The binder, an antibody Fv, covered one face of an acyl carrier protein from Trypanosomatidae: the N-terminal tail and first helix, a loop further along the chain, and part of the last helix. This surface mixes hydrophobic side chains with polar and acidic ones.

Target sequence: GSHMNDVLTRVLEVVKNFEKVDASKVTPESHFVKDLGLNALDVVEVVFAIEQEFILDIPDHDAEKIQSIPDAVEYIAQNPMAK

Starting design: VH: QVQLPESGPRLVKPSETLSLTCSVSGESITRENTRWTWIRQHPGKGLEWIGNIYYDGSTNYSPSLKTRLTISIDTSKNQFYLRLNSATAADTAVYYCARALGFLFRGKTNYYNDGVWGQGTTVTVSS VL: DIVMTQSPLSLPVTPGEPASISCRSSQSLVNSRGFINVDWYLQKPGQSPQLLIYLVSTRASGVPDRFSGSGSGTYFTLKISRVEAEDVGVYYCMQDRGGRLTFGQGTKVEIK

Heavy-chain residues carry the prefix H:, light-chain residues L:, and target residues none. Numbering is sequential along each chain and follows no antibody scheme. All structures and binding outcomes here were computed, not measured. Each variant was made from the working design, the best one up to that point, and compared with it.

## H:F105W

When introduced into the starting design, F to W at position 105 of the heavy chain impaired predicted binding. In CDR-H3, H:F105 had rested against M4, V73, E74 and A77, bridging the first and last helices. The variant could not be placed reliably on the target, but the larger indole may have been too bulky for that patch. Phenylalanine stayed.

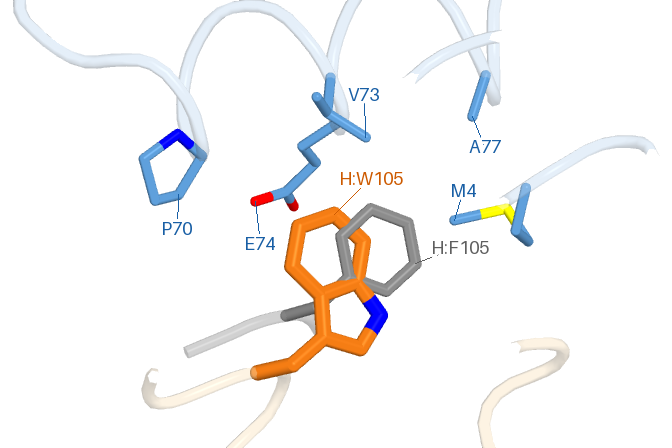
H:F105W near M4, V73, E74 and A77, with the old side chain gray, the new one orange and target residues blue. The close-ups each come from a single predicted structure, whose polar contacts are dashed; some don't hold up in repeat predictions, and the text doesn't count them.

## L:G34A

G to A at position 34 of the light chain weakened modelled binding relative to the working design. This CDR-L1 glycine had only grazed G1, M4 and N5, and no dependable complex emerged with alanine. A methyl group might have crowded the target or disfavored a backbone conformation open to glycine. The substitution was dropped.

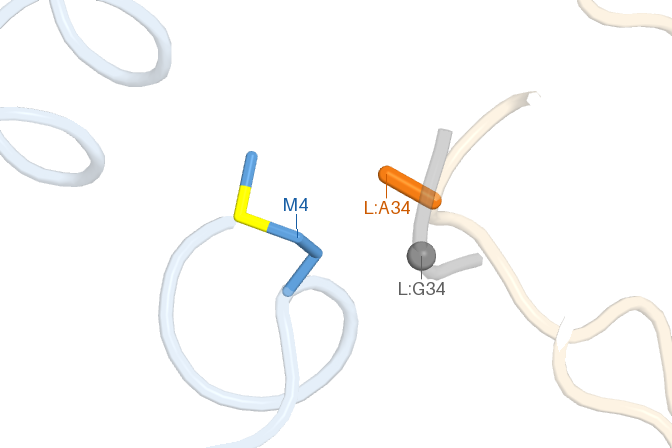
L:G34A beside target M4.

## L:L55Q

Swapped into the working design, L to Q at position 55 of the light chain reduced predicted binding. L:L55, in CDR-L2, had made a backbone hydrogen bond to N5. Glutamine could in principle do the same, so that bond alone did not explain the loss, and the variant's pose was uncertain. Leucine's shape may have mattered, and it was retained.

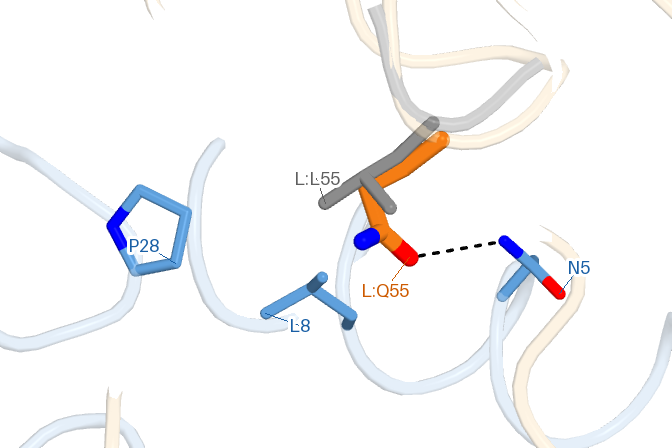
L:L55Q with target N5, L8 and P28.

## H:G102A

G to A at position 102 of the heavy chain presumably made the binder inferior to the working design, going by the prediction. H:G102 had barely brushed E29, and the variant's placement was unresolved. So marginal a contact explained little, though CDR-H3 may have relied on glycine's backbone freedom. Alanine was not kept.

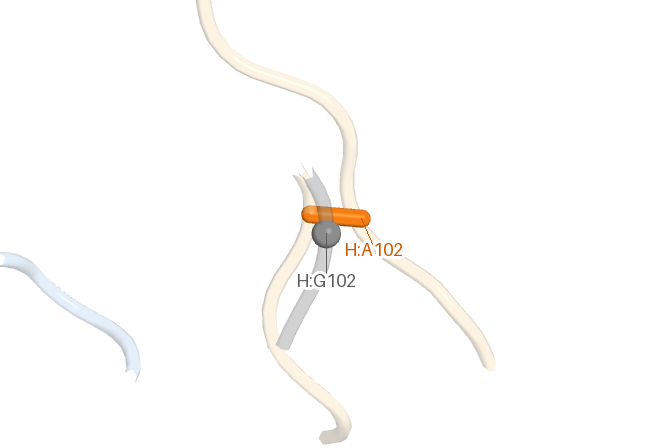
H:G102A, with no target residue close enough to be drawn.

## L:Y54D

Introducing Y to D at position 54 of the light chain greatly impaired predicted binding. This framework tyrosine had lain against P28, a common pairing of an aromatic face with a proline ring. No trustworthy pose was found for the variant. Aspartate probably cost that packing while bringing a negative charge near the acidic E29, and it was discarded.

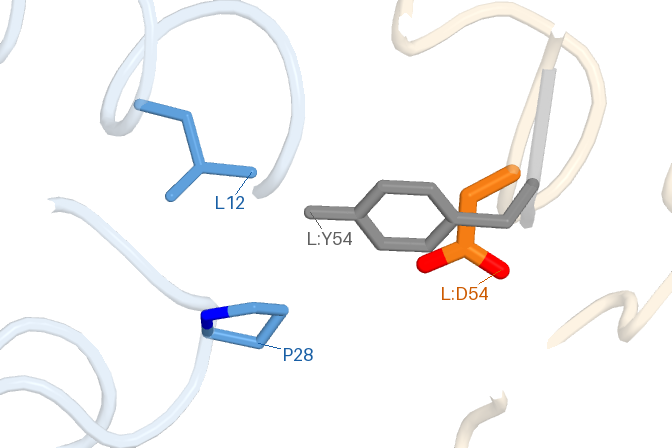
L:Y54D laid onto the earlier design's pose, with target L12 and P28.

## H:L101G

With L to G at position 101 of the heavy chain, computed binding deteriorated sharply. H:L101, in CDR-H3, had leaned on E29, whose side chain offers nonpolar carbons as well as a charge. The variant had no well-defined binding mode. Glycine presumably removed that cover and may have loosened the loop, so the working design kept leucine.

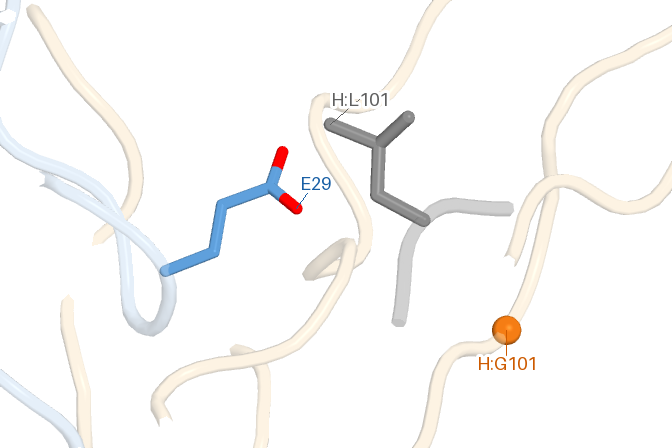
H:L101G laid onto the earlier design's pose, with target E29.

## L:F35R

Placed in the working design, F to R at position 35 of the light chain cut predicted binding severely. The CDR-L1 ring had sat against M4 and L8, two hydrophobic residues one helical turn apart. Arginine gave no reliable complex, plausibly because a flexible, charged chain was a poor substitute for a ring on that surface. It was not carried forward.

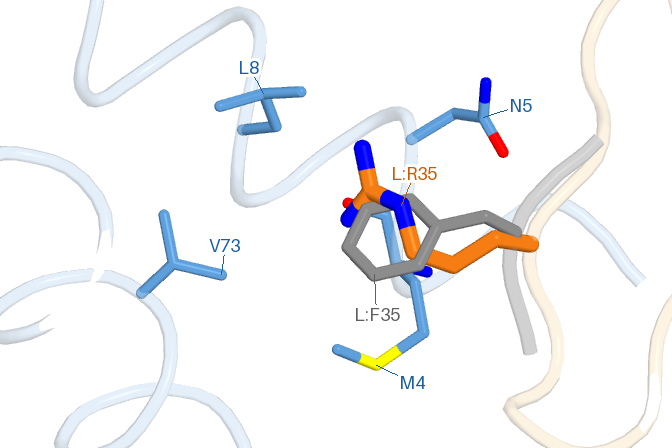
L:F35R laid onto the earlier design's pose, with target M4, N5, L8 and V73.

## L:V56N

V to N at position 56 of the light chain left the binder inferior to the working design in modelled binding. L:V56, in CDR-L2, had made only a glancing contact with N5, and the variant could not be positioned with confidence. The contacts offered no clear cause, though valine may have helped shape the loop. It remained in place.

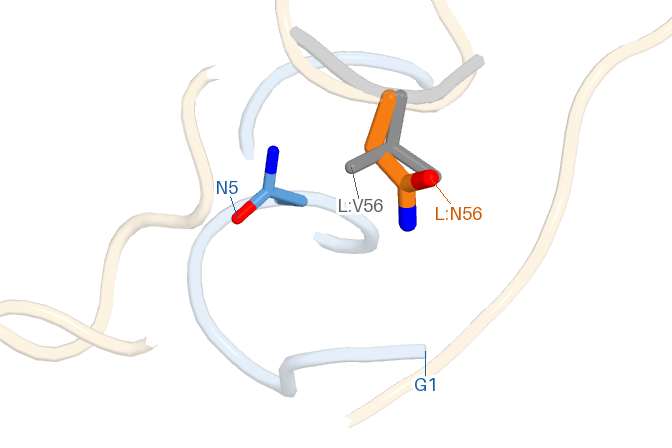
L:V56N near target G1 and N5.

## H:Y112P

When introduced into this binder, Y to P at position 112 of the heavy chain strongly impaired predicted binding. H:Y112, in CDR-H3, had met P28, and the variant's pose was indeterminate. Proline lacks tyrosine's reach and restricts the backbone, either of which could have disrupted the fit. The substitution was set aside.

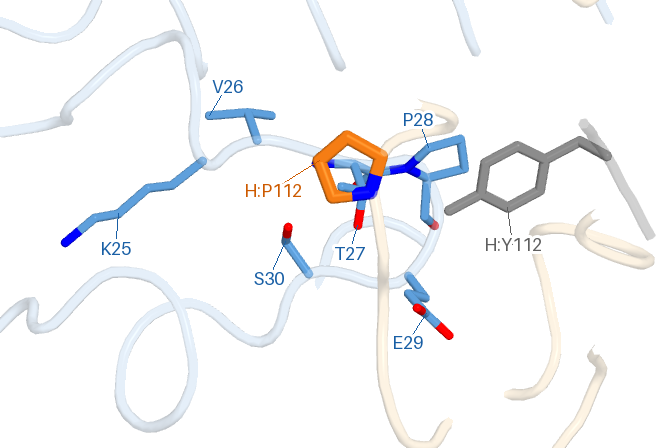
H:Y112P laid onto the earlier design's pose, with the target stretch from K25 to S30.

## H:R106F

With R to F at position 106 of the heavy chain, predicted binding improved greatly over the working design. The CDR-H3 arginine had made a backbone hydrogen bond to E74, but no salt bridge. Phenylalanine preserved that bond and added packing against E74 and Q78. Elsewhere, H:Y112 gained both a hydrogen bond and close contact with E29.

Although E74 is acidic, the position seemed better served by a ring covering the nonpolar parts of these side chains than by an unpaired positive charge. This variant became the working design.

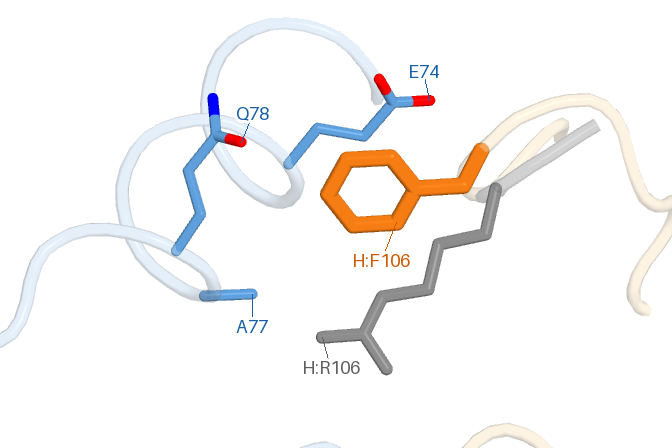
H:R106F with target E74, A77 and Q78.

## H:L101G with H:F106 present

Swapped into the new working design, L to G at position 101 of the heavy chain again lowered predicted binding by a large margin. Leucine's contact with E29 disappeared, glycine made no lasting contact of its own, and H:F105 lost A77. That second loss suggested that leucine also helped position the rest of CDR-H3. Glycine was again rejected.

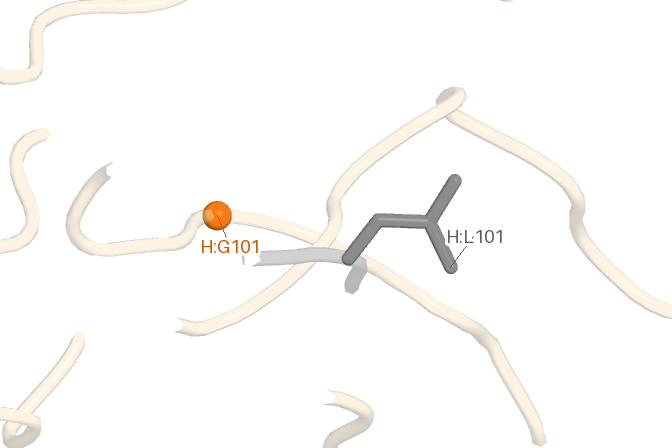
H:L101G, with the old binder laid onto the new pose and no target residue close enough to be drawn.

## H:Y112N

Y to N at position 112 of the heavy chain made the binder far inferior to the working design in the prediction. Tyrosine by now touched both P28 and E29 and hydrogen-bonded to the latter. The variant yielded no credible pose. Asparagine can form hydrogen bonds, but was probably too short and too small to do both jobs, and it was dropped.

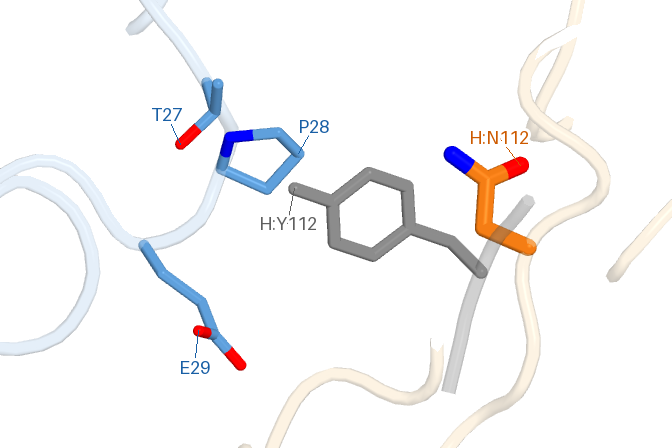
H:Y112N with target T27, P28 and E29.

## L:L55H

Introducing L to H at position 55 of the light chain heavily impaired modelled binding. Leucine had still held its backbone hydrogen bond to N5, whereas the histidine variant could not be placed securely. Like glutamine, the polar ring may have fitted poorly into a space near L8 and P28 that suited leucine. The working design was unchanged.

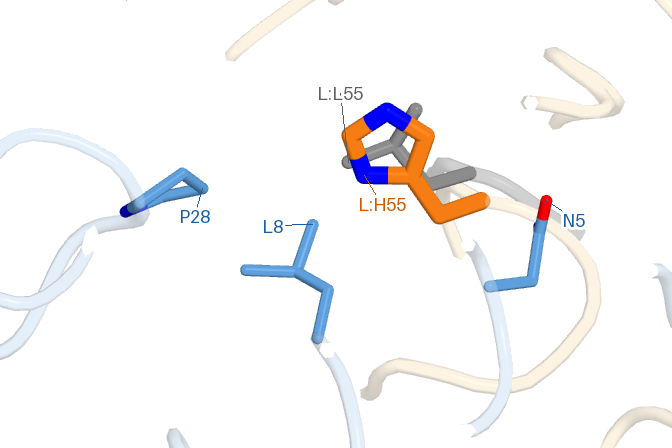
L:L55H with target N5, L8 and P28.

## H:N110E

With N to E at position 110 of the heavy chain, predicted binding improved over the working design. Neither residue at this CDR-H3 position touched the target consistently, so the contacts did not explain the gain. An indirect effect on the loop was possible but unproven. The substitution joined H:F106 in the working design.

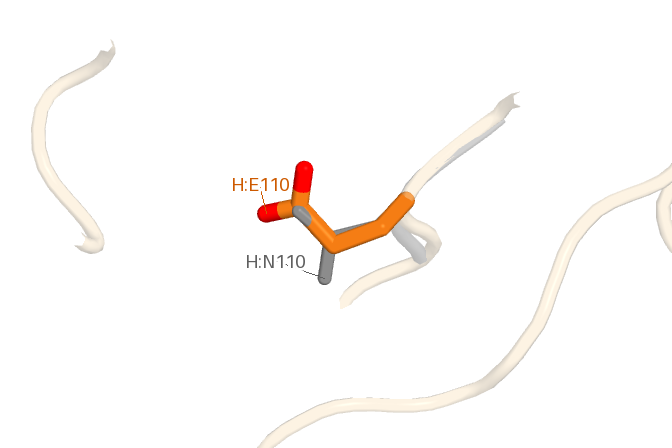
H:N110E, with no target residue close enough to be drawn.

## L:L55I

Swapped into the working design, L to I at position 55 of the light chain sharply reduced predicted binding. Isoleucine touched L8 and T9 but lacked the backbone hydrogen bond to N5. H:R31 lost its salt bridge with E29, H:L101 lost contact with the same residue, and H:F105 left V73. In exchange, H:L104 made a backbone hydrogen bond to E29, H:F105 reached L8 and H:F106 reached M4.

Branching closer to the backbone apparently shifted the whole interface. Together with glutamine and histidine, this suggested a need for leucine's particular shape beyond hydrophobicity alone. Leucine stayed.

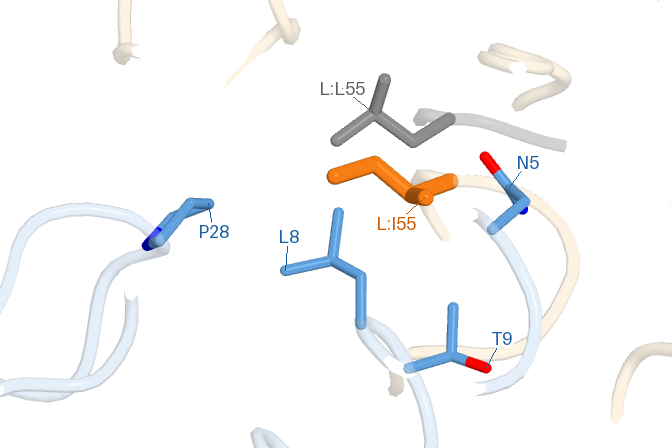
L:L55I with target N5, L8, T9 and P28.

## L:F35G

F to G at position 35 of the light chain was predicted to leave the binder far inferior to the working design. Packing against M4 and L8 gave way to faint contact with S2, M4 and N5. H:L101 lost E29, H:F105 lost A77, and H:Y112 lost its hydrogen bond to E29. New contacts, L:T58 against L12 and a backbone hydrogen bond from L:R59 to K16, did not compensate. As with arginine, the likely cause was the missing hydrophobic ring, so phenylalanine was kept.

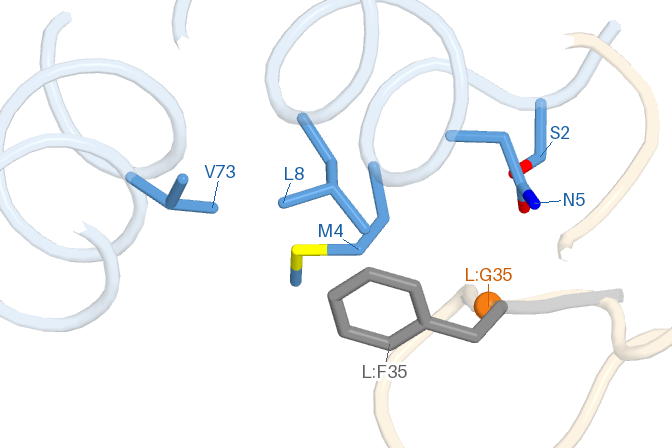
L:F35G with target S2, M4, N5, L8 and V73.

## L:S57L

When introduced into this binder, S to L at position 57 of the light chain improved predicted binding. The CDR-L2 serine had hydrogen-bonded to T9, while leucine lay against both N5 and T9. Covering more of the helix was probably worth more than a small polar contact that water could also supply. The variant became the working design.

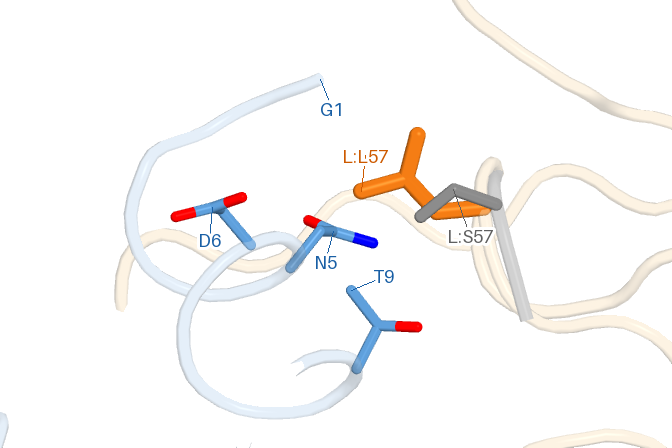
L:S57L with target G1, N5, D6 and T9.

## H:Y112L

With Y to L at position 112 of the heavy chain, computed binding deteriorated steeply. Leucine still touched P28 but lost both the packing and the hydrogen bond at E29. H:L101 also left E29, H:F103 left L8, and H:F105 traded M4 for L8 and P70, while H:F106 picked up M4. Proline, asparagine and leucine all lacked tyrosine's long, hydroxyl-tipped ring, which seemed to hold CDR-H3 in register. Tyrosine was retained.

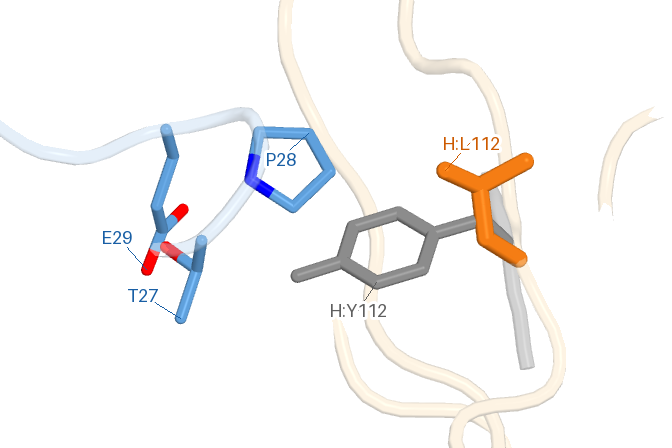
H:Y112L with target T27, P28 and E29.

## What the predictions favor

The best design carried H:R106F, H:N110E and L:S57L. Its modelled interface was confident, and its predicted binding was far better than that of the start.

Final design: VH: QVQLPESGPRLVKPSETLSLTCSVSGESITRENTRWTWIRQHPGKGLEWIGNIYYDGSTNYSPSLKTRLTISIDTSKNQFYLRLNSATAADTAVYYCARALGFLFFGKTEYYNDGVWGQGTTVTVSS VL: DIVMTQSPLSLPVTPGEPASISCRSSQSLVNSRGFINVDWYLQKPGQSPQLLIYLVLTRASGVPDRFSGSGSGTYFTLKISRVEAEDVGVYYCMQDRGGRLTFGQGTKVEIK

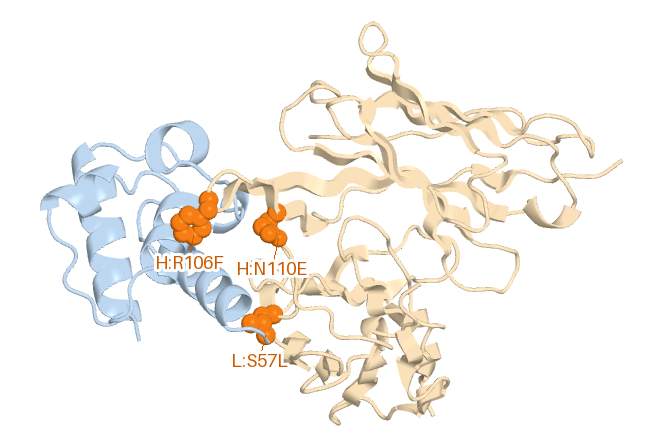
The whole final complex, with the target pale blue, the binder pale orange and side chains differing from the start as orange spheres.

The predictions favored aromatic cover for the target's helices: L:F35 on M4 and L8, H:F105 across M4, V73, E74 and A77, and H:F106 on E74 and Q78. Along N5 and T9, they favored leucine at L:55 and L:57, accompanied by backbone hydrogen bonds from L:I36 and L:L55 to N5 and a hydrogen bond from L:T58 to T9.

At P28 and E29, the preferred arrangement combined packing with polar contacts. L:Y54 met the proline, H:L101 covered the glutamate, and H:Y112 touched both while hydrogen-bonding to E29. H:F103, spanning L8, P28 and E29, and the H:R31 salt bridge to E29 completed this region, though neither was varied. Glutamate at H:110 was favored for reasons the contacts left open.

The predictions argued against replacing the rings at L:35, L:54 and H:112 with small or charged residues, enlarging H:F105 to tryptophan, or removing the H:L101 side chain. They also disfavored alanine for the glycines at L:34 and H:102, asparagine at L:56, and even isoleucine at L:55. Closely fitted hydrophobic side chains were generally preferred, including over polar parts of this target.